Q: The target is a putative sterol carrier protein from Flammeovirgaceae, possibly one domain of it: MENVTVEEIMKSYQVRFLKDKAEGKTLCIQFDISGEGGKAFTLQIQNGTLETIEGLEGNADCVMSATAENYIQLETGVLNPVTAMFTGKVKASNMLKVTEFTSLFRGFVSVKNEGLI

The starting binder is an antibody Fv: VH: DVQLQESGPSLVKPSQTLSLTCSVTGDSITRQLWSWIRKFPGNRLEYMGFVFNEKKYLYNPSLKSRISITRDTSKNQYYLDLNSVTTEDTATYYCANQDGDYWGQGTLVTVSA VL: DIVLTQSPATLSVTPGNSVSLSCRASQSVDDNLHWYQQKSHESPRLLIKYVFIRVSGIPSRFSGSGSGTDFTLSINSVETEDFGMYFCQQSTFFQTTFGGGTKLEIK

Here is the predicted structure of the unmutated complex.
């Protein structure tokens, strides 16, 4: 995975979204991605729909924080999620909500490997 | 280049505590999560747990309060203590980083009367 | 607990032929599935992480595929150095488990 950007990952969530699993769910996750190439954005899930919003919008169920480098490494499989969380390279304000969030999406590497993005 | 080496007894009696040391060279132990894994006779692998520091660690629930994984940053070592062993704890014990890139050579521990 | 079931338990192959090793999870592990090789008297060696990502130094004849619950390690044109044990491992929900292994042996 070369030259992956935060923008590319942010846009990938629409392709990765598992609509059927999100029926009846409401979830707001804010991503505060800092440093060179970082950006802030919000994923709002509402009853099987996904909206991507630039900036830290709404009442978040969880805020994910990382540098752009660490976030890209996490999403591309370079950085182990367990290592990321326990070392503090990626921070989450509510781990139960992170688990719920990840269950509603396919992995970035998987969809890229299938040519869908 | 990171290297790991297990050390400790090769024979432990039932009901005693099995204590092993992993010596790490080539990197500071404070930079990673460090794990213990064991391989039973019959080639079954069991993940035992990891340590990052005194507050951040995770153990296999099947080992409950029998297990403790600790570190000593001044010696660049981390440790396994497994209490109240039985013959079912006979295995080859490996230290490894959590990412799985670096492994020790393994040490056979036999639990026998 | 997440159980990983590997099949077959033993796979006999003539060098030069290709093989596929199966790993099935008792529940979805998404892409959190990794493959290790362990030769006799050696420590486990990480081959592939996150289903698809070959670790630096691993030959291109090794590849992974699958998602969710069904995963495959493929070895294209098996070489004599490839014989040994192969394990899958998952690390989701701060739970790490290994499969029972597949022994790859010369036919």
């Amino acid at each position: 995975m070369e030259n992956v950007t935060v923008e590319e990952i942010m846009k990938s969530y629409q392709v990765r979204f598992l609509k059927d699993k999100a029926e009846g769910k409401t979830l707001c996750i804010q991503f505060d991605i800092s440093g060179e190439g970082g950006k802030a954005f919000t994923l709002q899930i509402q009853n099987g729909t996904l909206e991507t919003i630039e900036g830290l919008e709404g009442n978040a169920d969880c805020v994910m924080s990382a540098t752009a480098e660490n976030y890209i490494q996490l999403e591309t499989g370079v950085l182990n999620p367990v290592t990321a969380m326990f070392t503090g390279k990626v921070k989450a304000s509510n781990m139960l909500k992170v688990t719920e969030f990840t269950s509603l999406f396919r992995g970035f590497v998987s969809v890229k490997n299938e040519g869908l993005i | 280049d990171v290297q790991l080496q297990e050390s400790g007894p090769s024979l432990v009696k039932p009901s005693q505590t099995l204590s092993l040391t992993c010596s790490v060279t080539g990197d500071s132990i404070t930079r990673q999560l460090w794990s213990w894994i064991r391989k039973f006779p019959g080639n079954r692998l069991e993940y035992m747990g990891f340590v990052f520091n005194e507050k951040k660690y995770l153990y296999n629930p099947s080992l409950k309060s029998r297990i403790s994984i600790t570190r000593d940053t001044s010696k660049n070592q981390y440790y396994l203590d497994l209490n109240s062993v039985t013959t079912e704890d006979t295995a080859t014990y490996y230290c490894a980083n959590q990412d799985g890139d670096y492994w020790g050579q393994g040490t056979l521990v036999t639990v026998s009367a | 607990d997440i159980v990983l079931t590997q099949s077959p338990a033993t796979l006999s192959v003539t060098p030069g032929n290709s093989v596929s090793l199966s790993c099935r999870a008792s529940q979805s592990v998404d892409d959190n599935l990794h493959w290790y090789q362990q030769k006799s008297h050696e420590s486990p060696r990480l081959l592939i992480k996150y289903v698809f990502i070959r670790v630096s130094g691993i030959p291109s004849r090794f590849s992974g595929s699958g998602s969710g619950t069904d995963f495959t390690l493929s070895i294209n044109s098996v070489e004599t150095e490839d014989f040994g044990m192969y394990f899958c491992q998952q690390s989701t929900f701060f739970q790490t488990t290994f499969g029972g292994g597949t022994k790859l042996e010369i036919k």

Where do they meet?

A: Mainly on the target's helical residues Pro81, Val82, Thr83, Phe86 and Thr87, with further contacts at Gly77 and from Thr102 to Asn113. Binder residues are marked heavy or light, numbered sequentially along each chain. All structures and binding outcomes here come from computer models, not measurements.

Q: The first step is light N32F, in CDR-L1, where Asn32 has no steady target contact. What is the expected effect?

A: It is expected to diminish binding. The new ring rests on the target's Pro81, so the contacts don't explain the loss.

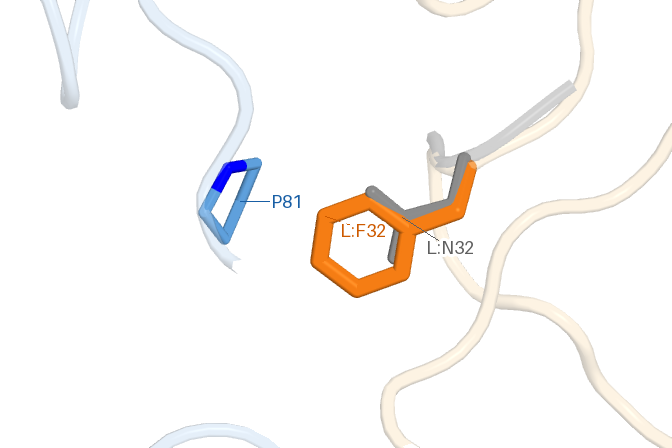
Light N32F beside target Pro81, with the old side chain gray, the new one orange and target residues blue. Dashes in these pictures mark polar contacts in a single prediction; some don't hold up in repeat predictions, and the text doesn't count them.

Q: Heavy Leu33, in CDR-H1, packs against the target's Val82, Thr83 and Phe86. How does L33F compare with the running best?

A: It probably underperforms by a wide margin, and no reliable bound arrangement emerges. A rigid ring may be too bulky where leucine fits.

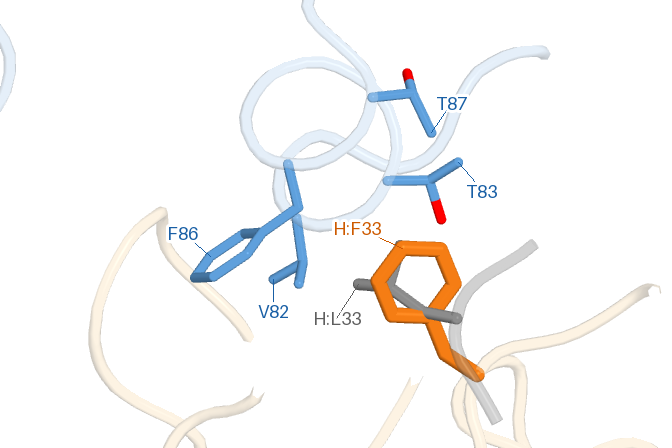
Heavy L33F with target Val82, Thr83, Phe86 and Thr87.

Q: Heavy Phe50, in CDR-H2, lies against the target's Val82 and Phe86. After F50E, how well does the binder bind?

A: Probably far less well, and its placement becomes uncertain. Burying a charge against these nonpolar groups is likely costly.

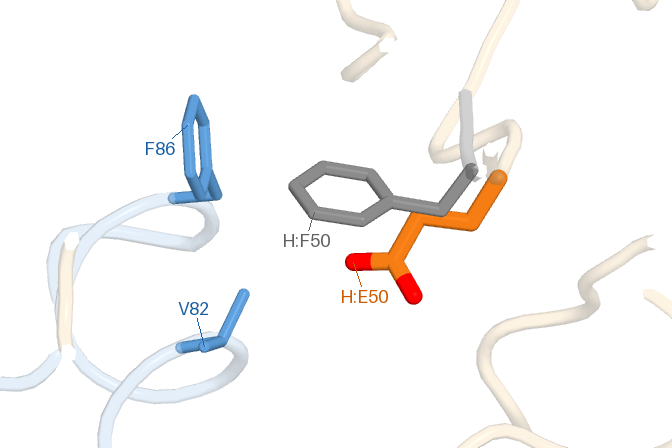
Heavy F50E with target Val82 and Phe86.

Q: Nearby, heavy Phe52 contacts the target's Phe86 and Thr87. Does F52Y favour binding or disfavour it?

A: Neither, the prediction suggests. Tyrosine keeps both contacts, and its hydroxyl seems to add nothing.

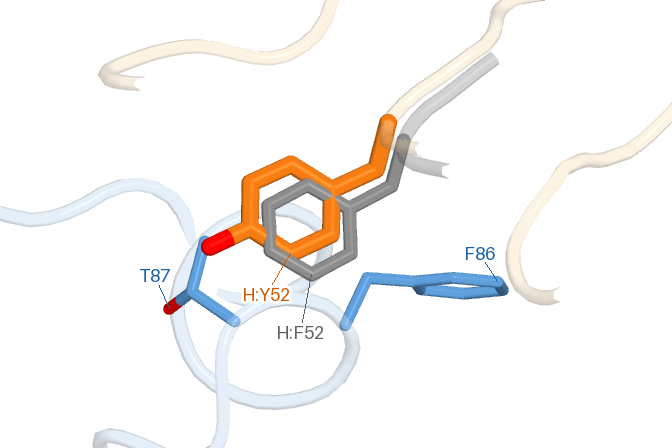
Heavy F52Y with target Phe86 and Thr87.

Q: Light Asp30, in CDR-L1, grazes the target's Thr102. Does D30A leave binding better or worse?

A: Better, by prediction, making this the running best. Alanine packs against Thr102, perhaps settling closer without a charge that needs water. Elsewhere, light Phe94 gains target Leu96, while heavy Phe52 loses Phe86 and light Phe52 loses Asn113.

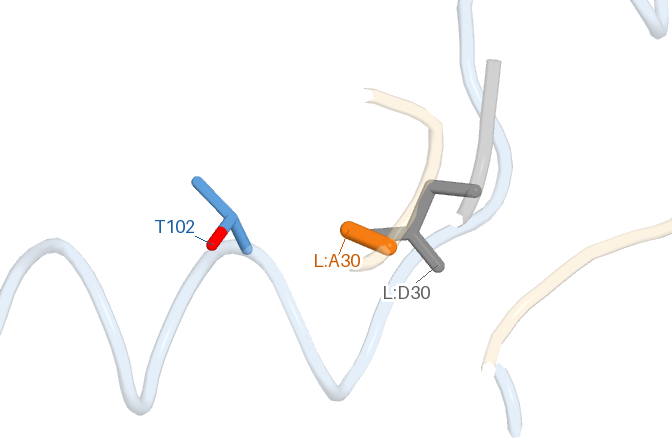
Light D30A with target Thr102.

Q: Light Ser91, in CDR-L3, only brushes the target's Val82. What is expected of S91Q?

A: It is expected to enhance binding and is carried forward. Glutamine hydrogen-bonds to the target's Asn80, which serine is presumably too short to reach.

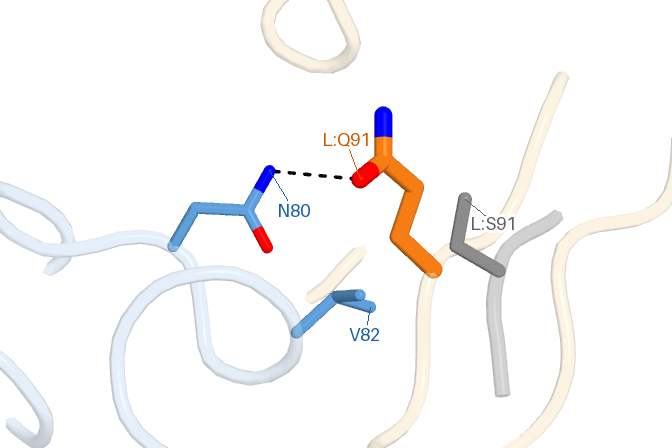
Light S91Q with target Asn80 and Val82.

Q: Light Asp31 sits against the target's Gly107 and hydrogen-bonds to Ser110 and the backbone of Val109 and Ser110. How does D31E compare?

A: It probably outperforms the running best, and replaces it. Glutamate keeps a bond to Ser110 and moves its backbone bonding to Gly107. Light Lys49, in the framework, also bonds to the backbone of target Gly77. The longer side chain may position the acid more comfortably.

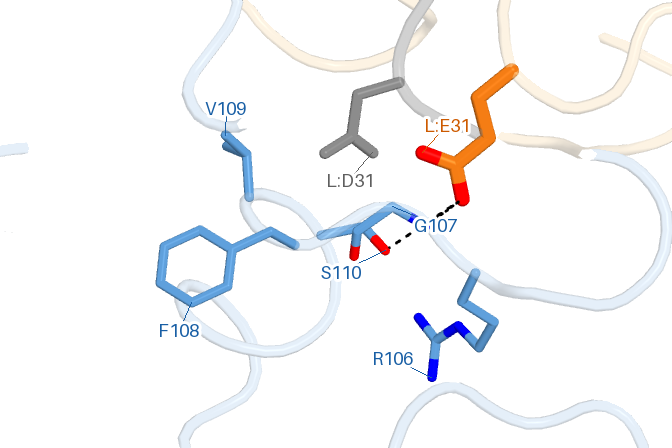
Light D31E with target Arg106 through Ser110.

Q: Heavy Gln98, in CDR-H3, lightly touches the target's Asn80 and Thr83. How is binding after Q98V?

A: Probably about as good as before, so glutamine stays. Valine skims those residues and Val82, and light Gln91 gains packing on Val82. These contacts seem too marginal to matter.

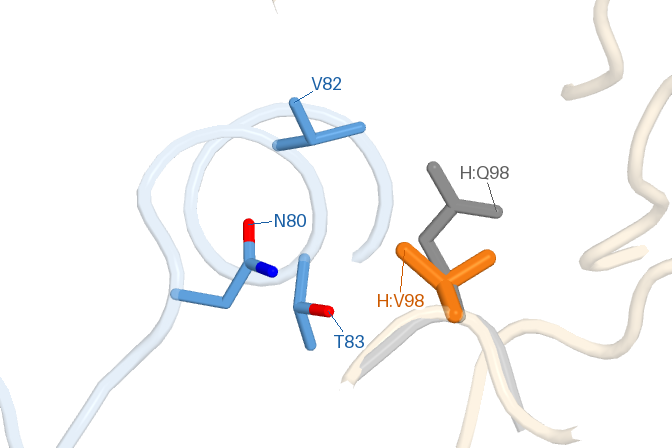
Heavy Q98V with target Asn80, Val82 and Thr83.

Q: Heavy Tyr57, in CDR-H2, grazes the target's Phe86. Does Y57F favour binding or disfavour it?

A: Neither, in the model, and it is not kept. The contact remains faint, so the hydroxyl appears unimportant.

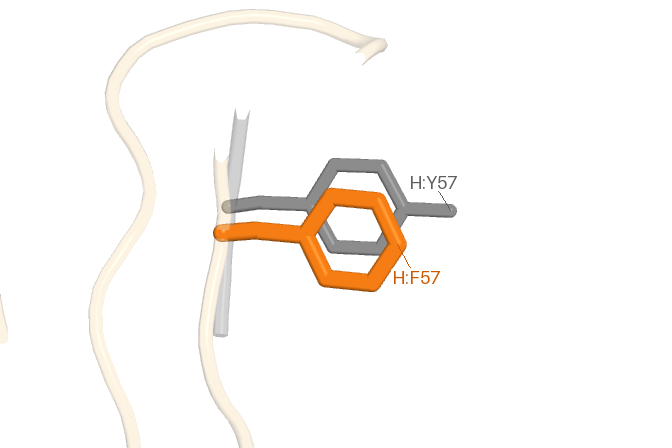
Heavy Y57F, with no target residue close enough to draw.

Q: The next step pairs heavy Y57F with light F52L, in CDR-L2. Heavy Tyr57 still grazes the target's Phe86, and light Phe52 rests on Ser110. Better or worse?

A: Predicted better, and both edits enter the running best. Light Leu52 contacts both Ser110 and Asn113, while heavy Phe57 stays peripheral. Since Y57F alone is neutral, the leucine likely supplies the gain, perhaps by fitting the helix surface more closely.

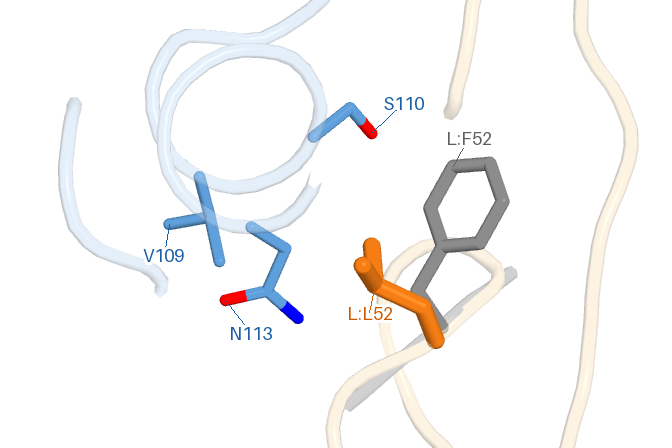
Light F52L with target Val109, Ser110 and Asn113.

Q: Light Ala30 packs against the target's Thr102, and light Gln91 bonds to Asn80. What is the expected effect of A30D with Q91H?

A: They are expected to diminish binding greatly, and the model finds no convincing complex. Restoring the charge and replacing the flexible amide may undo two earlier gains, but their shares cannot be separated.

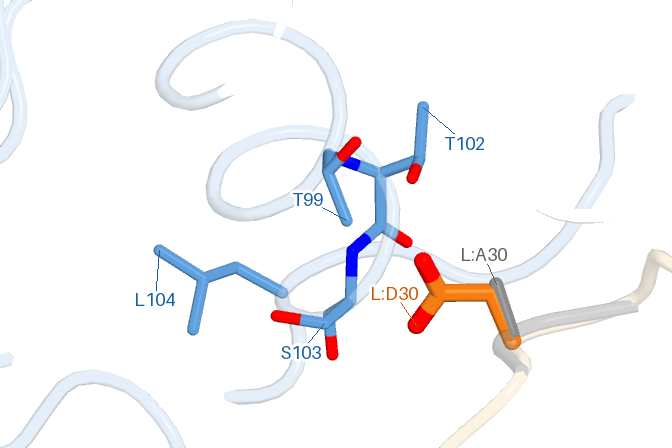
Light A30D, overlaid on the earlier design's pose, with target Thr99, Thr102, Ser103 and Leu104.

Q: Heavy Phe52 now contacts the target's Thr87, and heavy Phe57 just reaches Phe86. How does F52L with F57I compare?

A: It probably matches the running best, which stands. Heavy Leu52 keeps Thr87, and heavy Ile57 has no lasting contact. Neither ring seems essential.

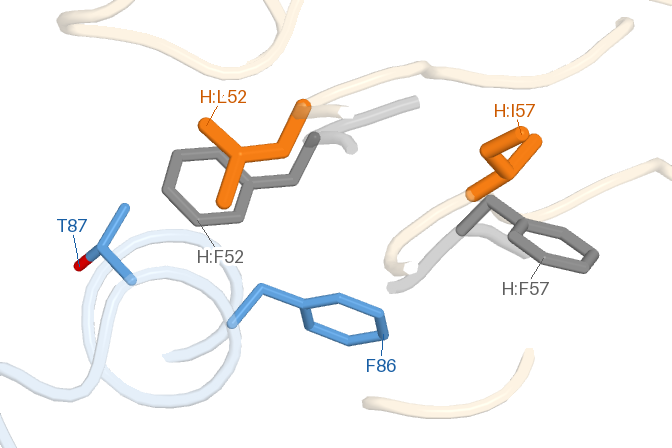
Heavy F52L and F57I with target Phe86 and Thr87.

Q: In the running best, light Glu31 packs and forms a salt bridge with the target's Arg106, and hydrogen-bonds to Ser110 and the Gly107 backbone. How is binding after E31L?

A: Probably far weaker. Leucine merely rests on Gly107, while light Leu52 loses target Asn113 and light Phe94 loses Met95. Similar bulk apparently cannot replace the charge and hydrogen bonds.

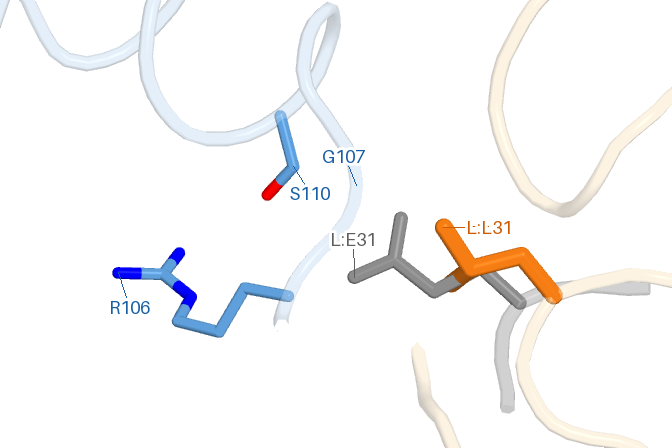
Light E31L with target Arg106, Gly107 and Ser110.

Q: Back at heavy Phe52, against the target's Thr87, does F52E favour binding or disfavour it?

A: The prediction is that it disfavours it. Glutamate still touches Thr87, but a charge is probably unwelcome where uncharged side chains serve.

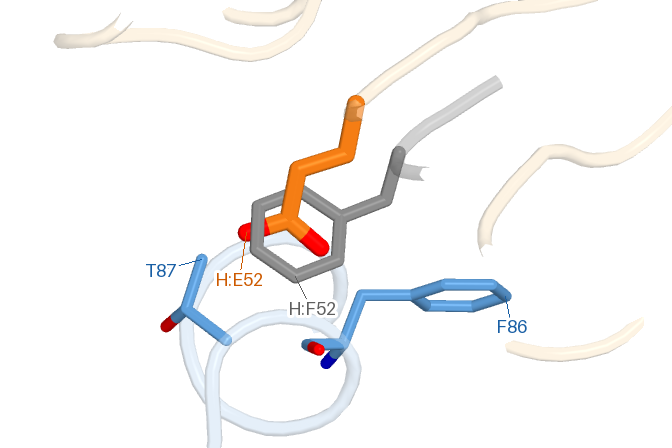
Heavy F52E with target Phe86 and Thr87.

Q: With heavy Phe52 still on target Thr87, does F52Y leave the current design better or worse?

A: Neither; predicted binding looks about equal, so phenylalanine stays. Tyrosine adds target Phe86, while light Phe94 loses Met95, and the two may offset each other.

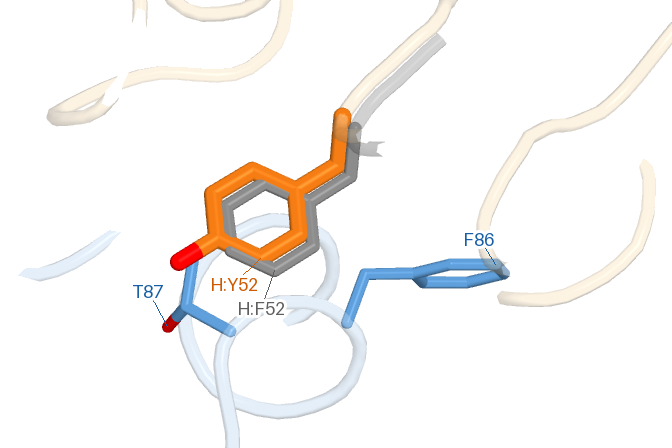
Heavy F52Y with target Phe86 and Thr87.

Q: Which design is best overall?

A: The one carrying light D30A, D31E, F52L and S91Q with heavy Y57F. It is predicted to bind far better than the start, with a confidently modelled interface.

Its sequence is: VH: DVQLQESGPSLVKPSQTLSLTCSVTGDSITRQLWSWIRKFPGNRLEYMGFVFNEKKFLYNPSLKSRISITRDTSKNQYYLDLNSVTTEDTATYYCANQDGDYWGQGTLVTVSA VL: DIVLTQSPATLSVTPGNSVSLSCRASQSVAENLHWYQQKSHESPRLLIKYVLIRVSGIPSRFSGSGSGTDFTLSINSVETEDFGMYFCQQQTFFQTTFGGGTKLEIK

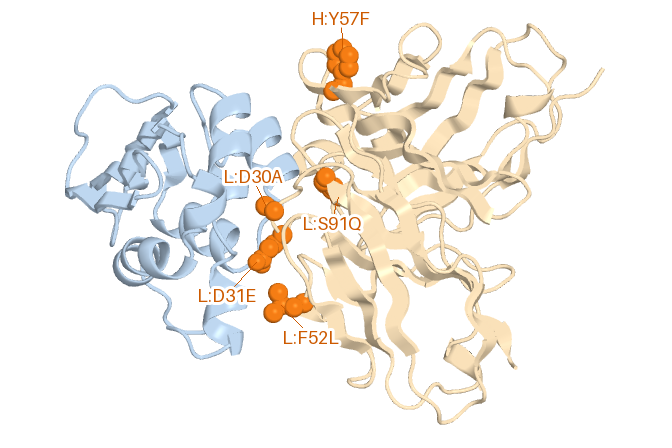
The final complex, with the target pale blue, the binder pale orange and side chains that differ from the start as orange spheres.

Q: What does this target want from a binder?

A: The predictions favour nonpolar cover for its Val82 and Phe86, from heavy Leu33 and Phe50. Polar partners flank that patch: light Gln91 for target Asn80, and heavy Asp99, never varied, for Asn80 and Thr83. Light Phe93 and Phe94, also untested, cover the surface around target Met95.

Across the site, they favour a long acidic side chain at light 31 for target Arg106, Gly107 and Ser110, a small uncharged one at light 30 against Thr102, and leucine at light 52 against Ser110 and Asn113. Heavy 52, 57 and 98 tolerate some variation without gain. The changes to avoid are phenylalanine at heavy 33 or light 32, glutamate at heavy 50 or 52, leucine at light 31, and light Asp30 combined with His91.